Interviewer: What kind of surface does this nanobody have to cover?

Designer: A patch of helices and their connecting loops on a response regulator transcription factor from Salinibacterium, possibly just one domain of it. The structures and outcomes here are all computed, and none reflects a measured affinity.

Interviewer: The target sequence is: MRLGPTVLLLRRQQDVAADTDALLDAGLTRRQADVLIALARTGGSNNELARELGMSESTVKKHLEGVFRVLQVTSRAAAVLQLRELTG

The starting nanobody is: QVQLQESGGGLVQPGGSLRLSCAASGSSIRHYNVGWYRQPPGKQREWVATIYRNGKILYADSVKGRFAISRDNAKNTVYLQMNDLKPEDTAVYYCNAVWGEGQSWGQGTQVTVSS

Computed backbone of the complex, before any changes:
């Protein structure tokens, strides 16, 4: 049985909310979590993330620096891997 | 505002064990991600292990299976149990407490593994 588009969108929204909650529990701010989730989903540049999230490129960079500090990692790839560990 | 003090370092023979302590003051340790780092002689500081405030634990591959990080909220302390120590584990060990807007470091404790 195939689920309709509205149900799939709701399931996607529930997955993002659960990921956000786990990242907040791990010490990230809301905006840091938003940036990391978007990075993991798209692999985008700071510019691309900025456009998606409605913030400046410098603000994205600031949040990623915070993500690296909070997760105790040194790269974007390592941060994405830590997201999988913290949400899995 | 949280202040950290490491202790438990010393001289130990290869194959031996040590337990490092990271005692927090000024704030409850349970609110932070707490990591252990080490700086071997002449090398860059490297990550060892982290206990996140939600209780999740991660280790660097080089210490997995030999080291165990733990937290005792009642004593406001994070521990690093180090077993099967090797000369390569010789370093100054630092703990670090991190929250979304900042971080705090201890002053470090020396671990020396030598015959």
């Amino acid at each position: 049985m195939r689920l309709g588009p509205t149900v799939l969108l709701l399931r996607r929204q529930q997955d993002v909310a659960a990921d956000t909650d786990a990242l907040l529990d791990a010490g990230l701010t809301r905006r840091q979590a938003d940036v990391l989730i978007a990075l993991a989903r798209t692999g985008g540049s700071n510019n691309e993330l900025a456009r998606e999230l409605g913030m400046s490129e410098s603000t994205v960079k600031k949040h990623l620096e915070g993500v690296f500090r909070v997760l105790q990692v040194t790269s974007r790839a390592a941060a994405v891997l830590q997201l999988r560990e913290l949400t899995g | 505002q949280v202040q950290l003090q490491e202790s438990g370092g010393g001289l130990v023979q290869p194959g031996g064990s040590l337990r490092l302590s990271c005692a927090a003051s000024g704030s409850s340790i349970r609110h932070y991600n707490v990591g252990w780092y080490r700086q071997p002689p002449g090398k860059q500081r490297e990550w060892v292990a982290t206990i996140y405030r939600n209780g999740k634990i991660l280790y660097a591959d080089s210490v997995k299976g030999r080291f165990a990080i733990s937290r005792d909220n009642a004593k406001n302390t994070v521990y690093l149990q180090m077993n099967d120590l090797k000369p390569e584990d010789t370093a100054v060990y630092y703990c670090n407490a991190v929250w979304g807007e900042g971080q705090s470091w201890g002053q470090g404790t020396q671990v020396t593994v030598s015959s």

Numbering runs straight along each chain, with no antibody scheme. Each mutant is compared with the parent, the best design so far. Would T50M, in the binder's CDR2, tighten or loosen the grip on the target?

Designer: Loosen it, by prediction. Neither the starting design nor the mutant settles into a reliable pose, so contacts can't say why. We keep the starting design.

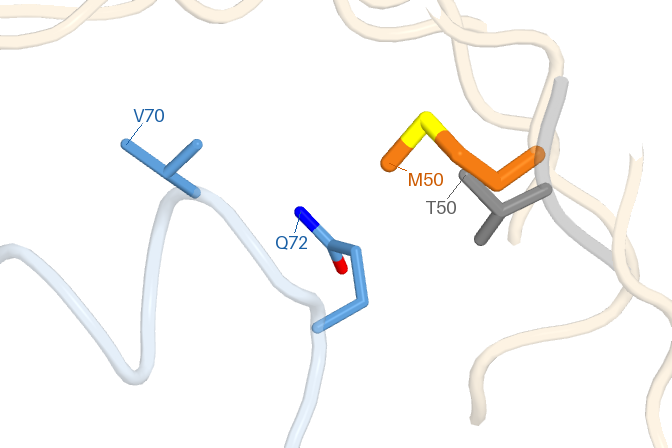
T50M near target V70 and Q72, with the old side chain gray, the new one orange and target residues blue. The close-ups each come from a single predicted structure, whose polar contacts are dashed; only those that persist from model to model count as bonds in the text.

Interviewer: Should G102R, in CDR3, be considered a gain-of-binding edit?

Designer: Yes, it is predicted to gain binding, and this mutant becomes the parent. The arginine makes no consistent contact with the target, so the benefit may be indirect. Replacing a flexible glycine could narrow the shapes the loop adopts.

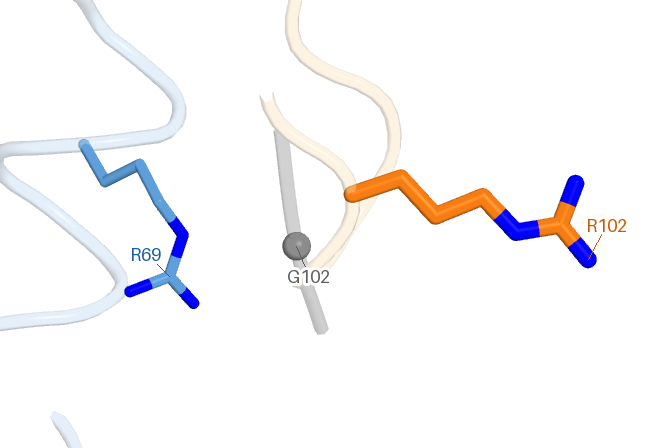
G102R with target R69.

Interviewer: Does T50M together with W99V, in CDR3, make a weaker binder?

Designer: Yes, much weaker in the prediction. In this parent, T50 hydrogen-bonds to Q72 in a target loop, while W99 has no lasting contact. The mutant has no dependable pose. Methionine lacks threonine's hydroxyl, which might matter, but the two edits can't be separated here.

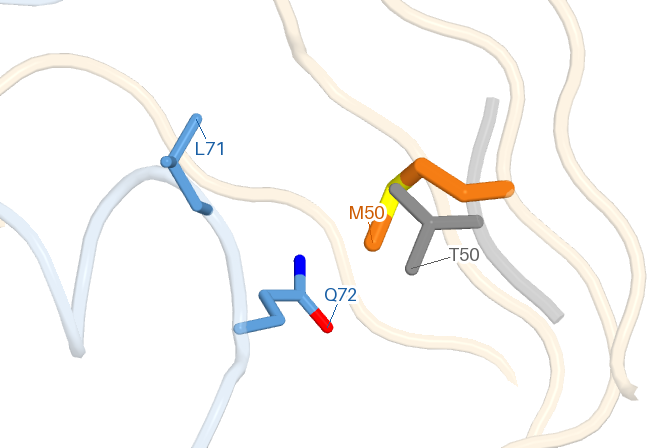
T50M with target L71 and Q72.

Interviewer: Would W99V paired with L58R, in CDR2, tighten or loosen the grip?

Designer: Tighten it greatly, as modelled, and both edits carry forward. L58 rested against target Q82 and E85. Arginine keeps the Q82 contact and hydrogen-bonds to the backbone of target L71 and Q72, which leucine's side chain cannot do. V99 now lies against target G27, and the binder's G100 uses its backbone to bond with the backbone of G27 and with target Q32.

Some contacts go: binder Y52 leaves target L86, and binder R53 and N96 lose bonds to target L24 and Q72, respectively. The interface seems to resettle, and this mutant alone can't divide the credit.

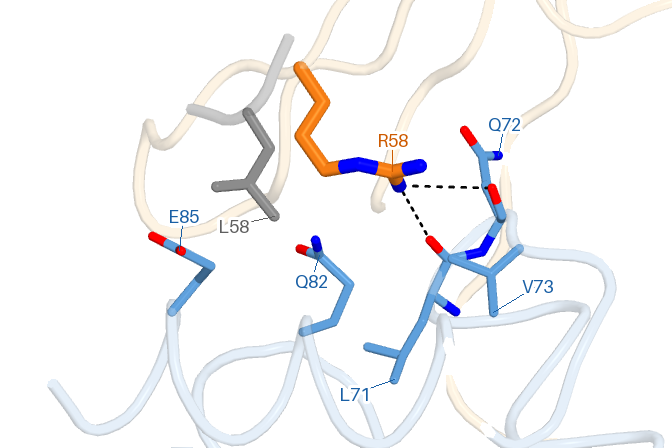
L58R with target L71, Q72, Q82 and E85.

Interviewer: Do R53M, in CDR2, and G100N, in CDR3, make a gain-of-binding mutant?

Designer: No, they bring a large predicted loss. R53 bonded to the backbone of target D25 and lay along D25, A26 and G27, whereas methionine only touches A26. N100 keeps the backbone bond to G27 and meets target T29, but loses the bond to Q32. New contacts from binder Y52 to target Q82 and binder Q103 to target R69 don't compensate. Each edit costs a hydrogen bond, so either could be responsible.

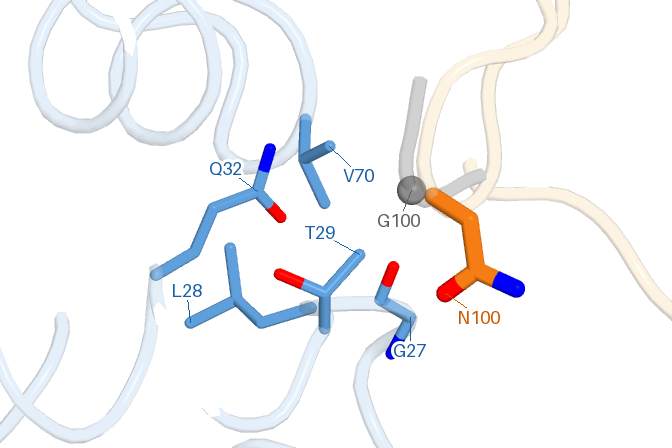
G100N with target G27, T29 and Q32.

Interviewer: Does N54F, in CDR2, weaken the binder?

Designer: Yes, sharply, by the computation. N54 only grazes target L86, and phenylalanine leans against target D25 instead. An oily ring is probably a poor neighbor for a carboxylate that prefers water, so an added contact need not help.

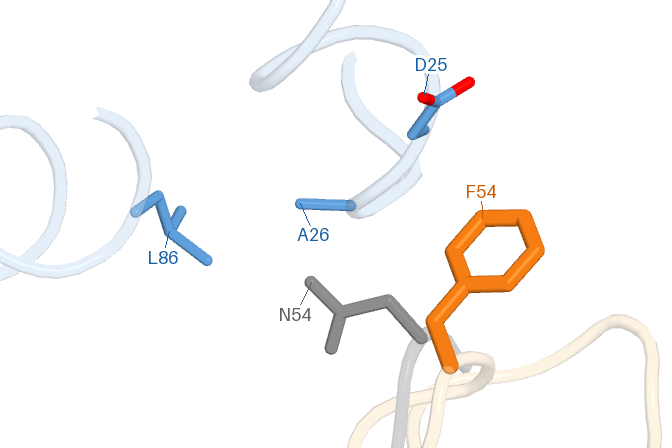
N54F with target D25, A26 and L86.

Interviewer: Would V98K, in CDR3, tighten or loosen the hold?

Designer: The prediction is a far looser hold. V98 nestles against target R69, V70 and Q72, and with lysine no reliable pose emerges. I infer that a long, charged side chain fits badly in a snug site beside the positive R69.

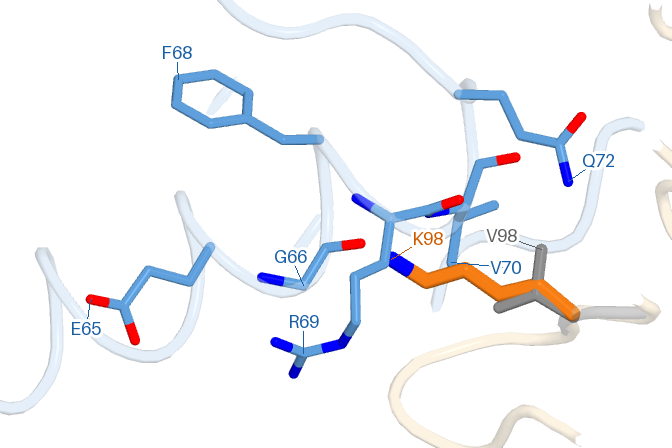
V98K laid onto the parent's pose, with target R69, V70 and Q72.

Interviewer: Does N96L, also in CDR3, count as a gain of binding?

Designer: No, predicted binding is about the same, so the parent stays. N96 hydrogen-bonds to target Q72, which leucine merely brushes. However, the binder's N33 backbone and Y37 gain bonds to Q72, perhaps making up the difference.

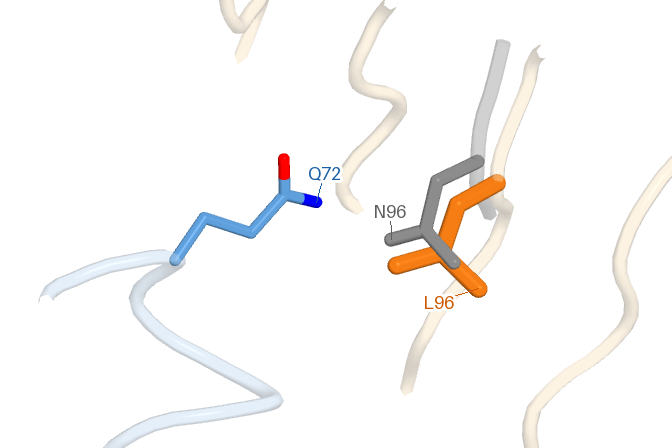
N96L with target Q72.

Interviewer: Do T50L and R53Y, both in CDR2, make a weaker binder?

Designer: Yes, far weaker as computed. T50 touched and bonded to target Q72, while R53 bonded to the D25 backbone and covered the stretch through G27. The mutant has no trustworthy pose. Two polar contacts are put at risk together, so I can't blame either edit alone.

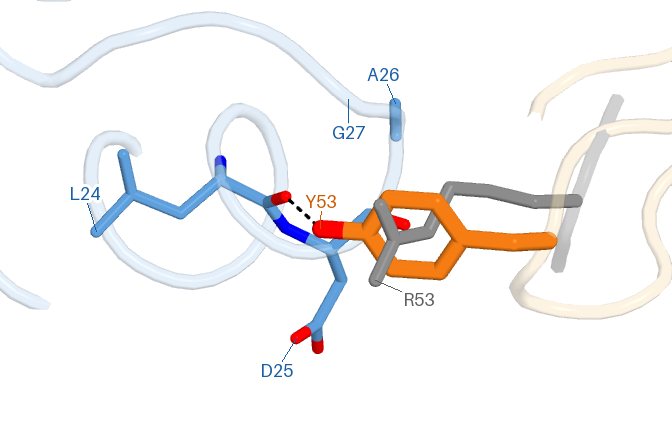
R53Y with target D25, A26 and G27.

Interviewer: Would S28A, in CDR1, plus R58S tighten or loosen the grip?

Designer: Loosen it considerably, the prediction says. Neither serine nor alanine at binder position 28 holds a contact with the target. Serine at 58 loses arginine's bonds to the backbone of target L71 and Q72 and hardly reaches Q82, although binder Y52 now touches Q82. That makes R58S the likelier cause, without isolating it.

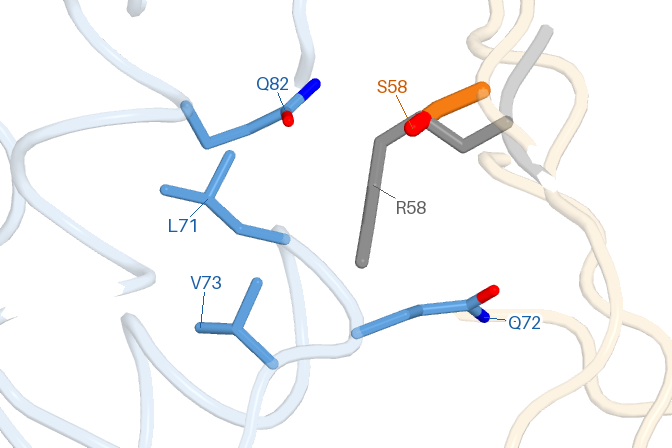
R58S with target L71, Q72 and Q82.

Interviewer: Should G35F, in CDR1, be considered a gain-of-binding edit?

Designer: No, it is expected to lose a great deal of binding. The glycine's backbone hydrogen-bonded to target Q72. Phenylalanine presses against Q72 instead, as does binder W47, while binder T50 and N96 lose their bonds to it. The ring seems to crowd the glutamine away from its polar partners.

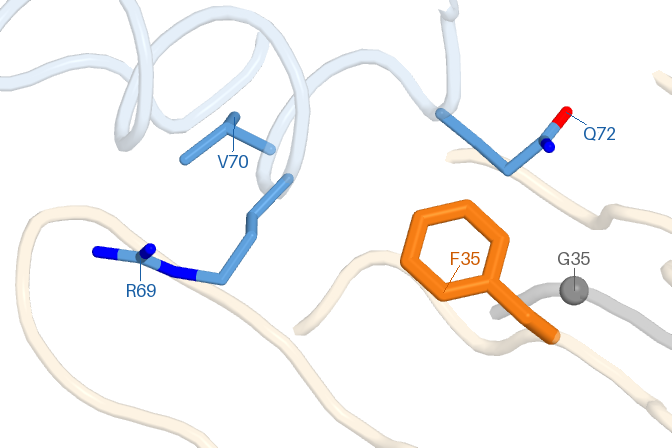
G35F with target R69, V70 and Q72.

Interviewer: Does R58G on its own weaken the binder?

Designer: Yes, heavily, in the model. The bonds to the backbone of target L71 and Q72 vanish, and Q82 is scarcely touched. Elsewhere, binder V99 and G100 lose their contacts with target G27, while CDR2 picks up contacts with target L24, D25 and L86. This single edit shows that R58 matters, and suggests that its long reach helps set the whole pose.

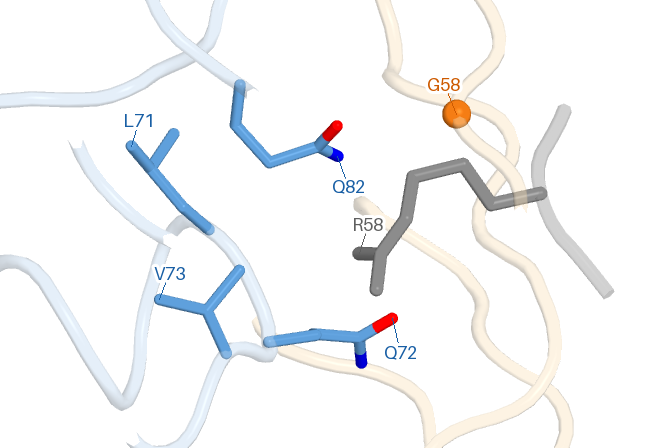
R58G with target L71, Q72 and Q82.

Interviewer: Would V98F tighten or loosen the grip?

Designer: Loosen it severely, by prediction. Valine's fit against target R69, V70 and Q72 gives way to an uncertain pose. Phenylalanine is nonpolar and fails as lysine did, which suggests that size matters here, whatever the charge.

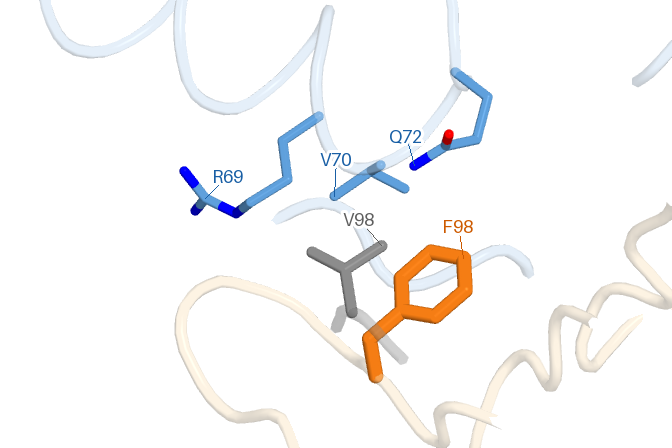
V98F with target R69, V70 and Q72.

Interviewer: Is T50M a gain-of-binding edit on the present parent?

Designer: Yes, it gains predicted binding and carries forward. Methionine gives up threonine's hydrogen bond to target Q72 but still lies against it, and the binder's framework residue W47 now both touches and bonds to Q72. Binder G35 loses its bond to Q72, Y52 loses one to the target's L71 backbone, and Y52 replaces R53 against target A26.

The same edit hurt the starting design and was part of an unfavorable pair. Perhaps methionine helps only once other residues, such as R58, hold the binder in place.

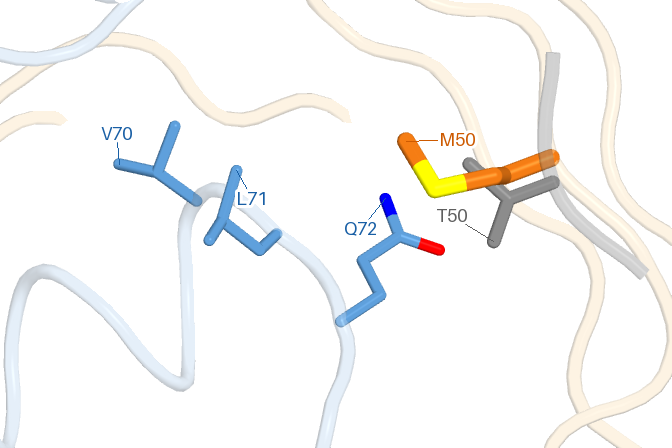
T50M with target V70, L71 and Q72.

Interviewer: Does V98A make this parent a weaker binder?

Designer: Yes, the expected binding is much weaker. V98 here rests on target R69 and V70, and alanine leaves no convincing pose, presumably because it fills too little space. With both larger and smaller replacements faring badly, valine looks closely matched to the site.

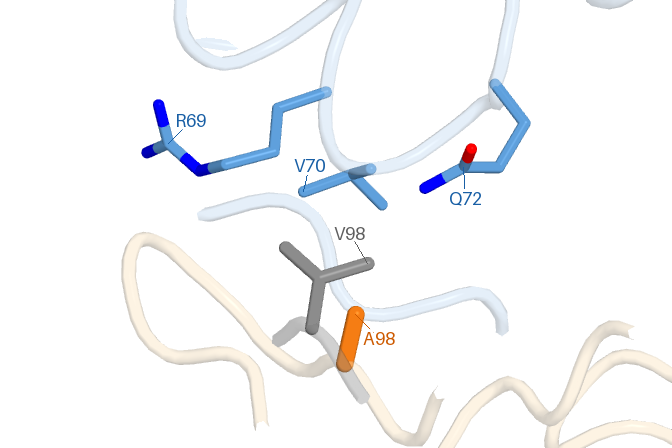
V98A with target R69, V70 and Q72.

Interviewer: Would Y52R, in CDR2, with E101S, in CDR3, tighten or loosen the grip?

Designer: Loosen it drastically, as modelled. Y52 sits against the target's nonpolar A26, L71 and L86 and hydrogen-bonds to Q82. E101 bonds to target Q32 and forms a salt bridge with R69. The mutant has no settled pose. Putting a charge among leucines and removing a charge pair could each be costly, and I can't tell them apart.

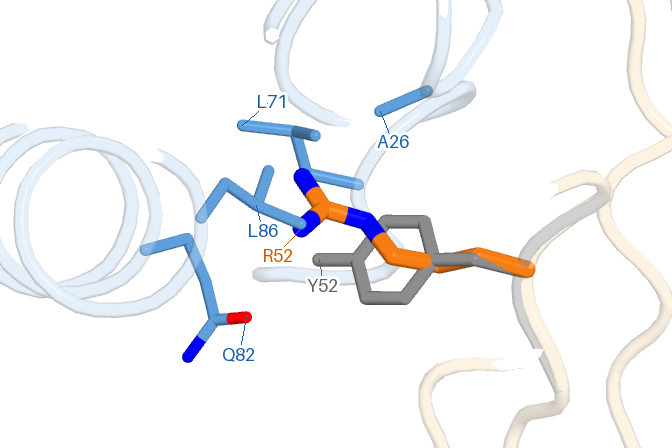
Y52R laid onto the parent's pose, with target A26, L71, Q82 and L86.

Interviewer: Should V99R be considered a gain-of-binding edit?

Designer: No, it is predicted to lose substantially. Both side chains touch target G27, and the mutant even adds contacts from binder Y37, Y52 and R53 to target Q72, L71 and A26, respectively. The contacts don't explain this loss.

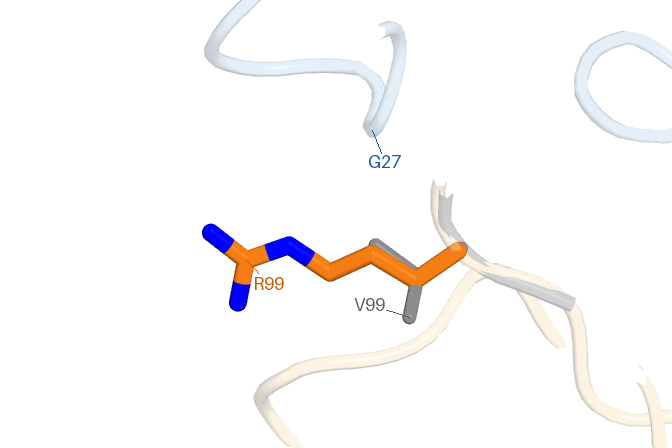
V99R with target G27.

Interviewer: Does N96V weaken the binder?

Designer: Yes, greatly, according to the prediction. N96 only skims target Q72 in this parent, yet valine leaves the pose unresolved. Leucine was tolerated in the previous parent, so lost polarity is an incomplete explanation. Valine's branching next to the backbone may be the trouble, or the changed parent may be less forgiving.

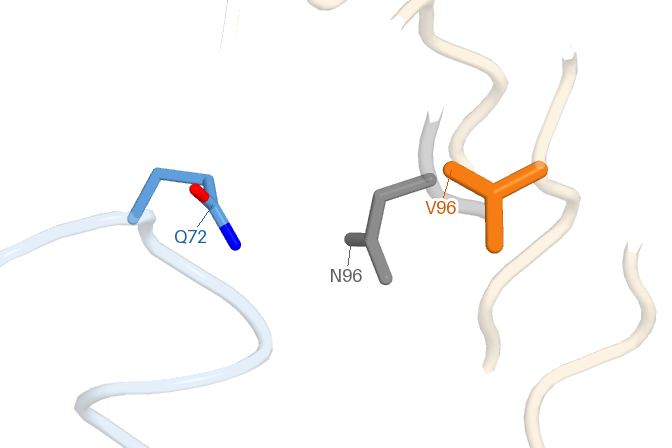
N96V with target Q72.

Interviewer: Would K56N, in CDR2, tighten or loosen the grip?

Designer: Loosen it, by prediction, so the parent stays. K56 hydrogen-bonds to the backbone of target E85, while asparagine makes only a glancing contact with L86. It is probably too short to supply that bond.

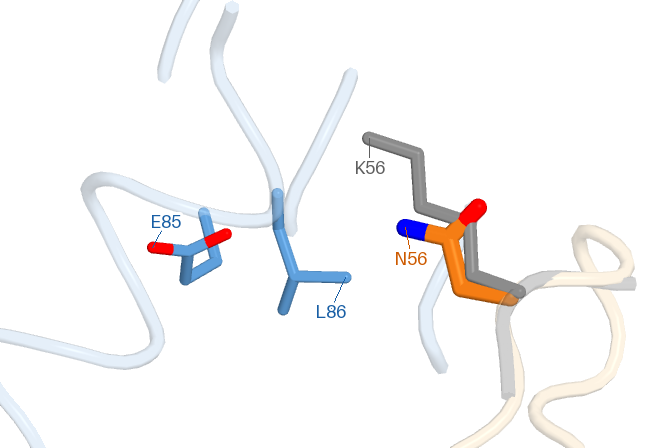
K56N with target E85 and L86.

Interviewer: Which design comes out best overall?

Designer: The one carrying G102R, L58R, W99V and T50M. Its predicted binding is far better than that of the start, and its modelled interface is confident.

Its sequence is: QVQLQESGGGLVQPGGSLRLSCAASGSSIRHYNVGWYRQPPGKQREWVAMIYRNGKIRYADSVKGRFAISRDNAKNTVYLQMNDLKPEDTAVYYCNAVVGERQSWGQGTQVTVSS

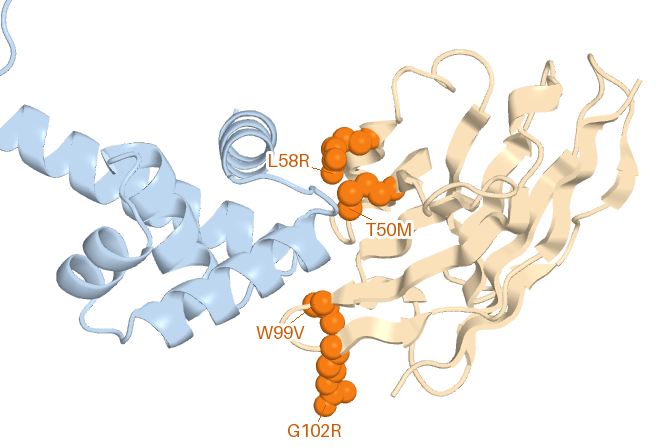
The whole final complex, with the target pale blue, the binder pale orange and side chains that differ from the start shown as orange spheres.

Interviewer: What does this target want from a binder?

Designer: The predictions favor long hydrogen-bond donors that reach the target's backbone. From the binder, R58 reaches L71 and Q72, K56 reaches E85, and R53 reaches L24 and D25, with N33 bonding to A26 and V70. The evidence is firmest for R58 and K56, which were edited singly. Target Q72 is best enclosed by binder Y37, W47 and M50, with glycine at 35 leaving room.

In CDR3, they favor valine at 98 against target R69 and V70, and compact V99 and G100 along the target's G27 loop. Arginine at 102 helps without an evident contact. Binder Y52 supplies a ring for the nonpolar patch at target A26, L71 and L86, and E101 a negative charge for target R69, though those two were only changed together.

They disfavor phenylalanine at binder positions 35 and 54, resizing 98, valine at 96, arginine at 99, and shortening 56 or 58. Methionine at 50 is favored only with the other retained edits in place.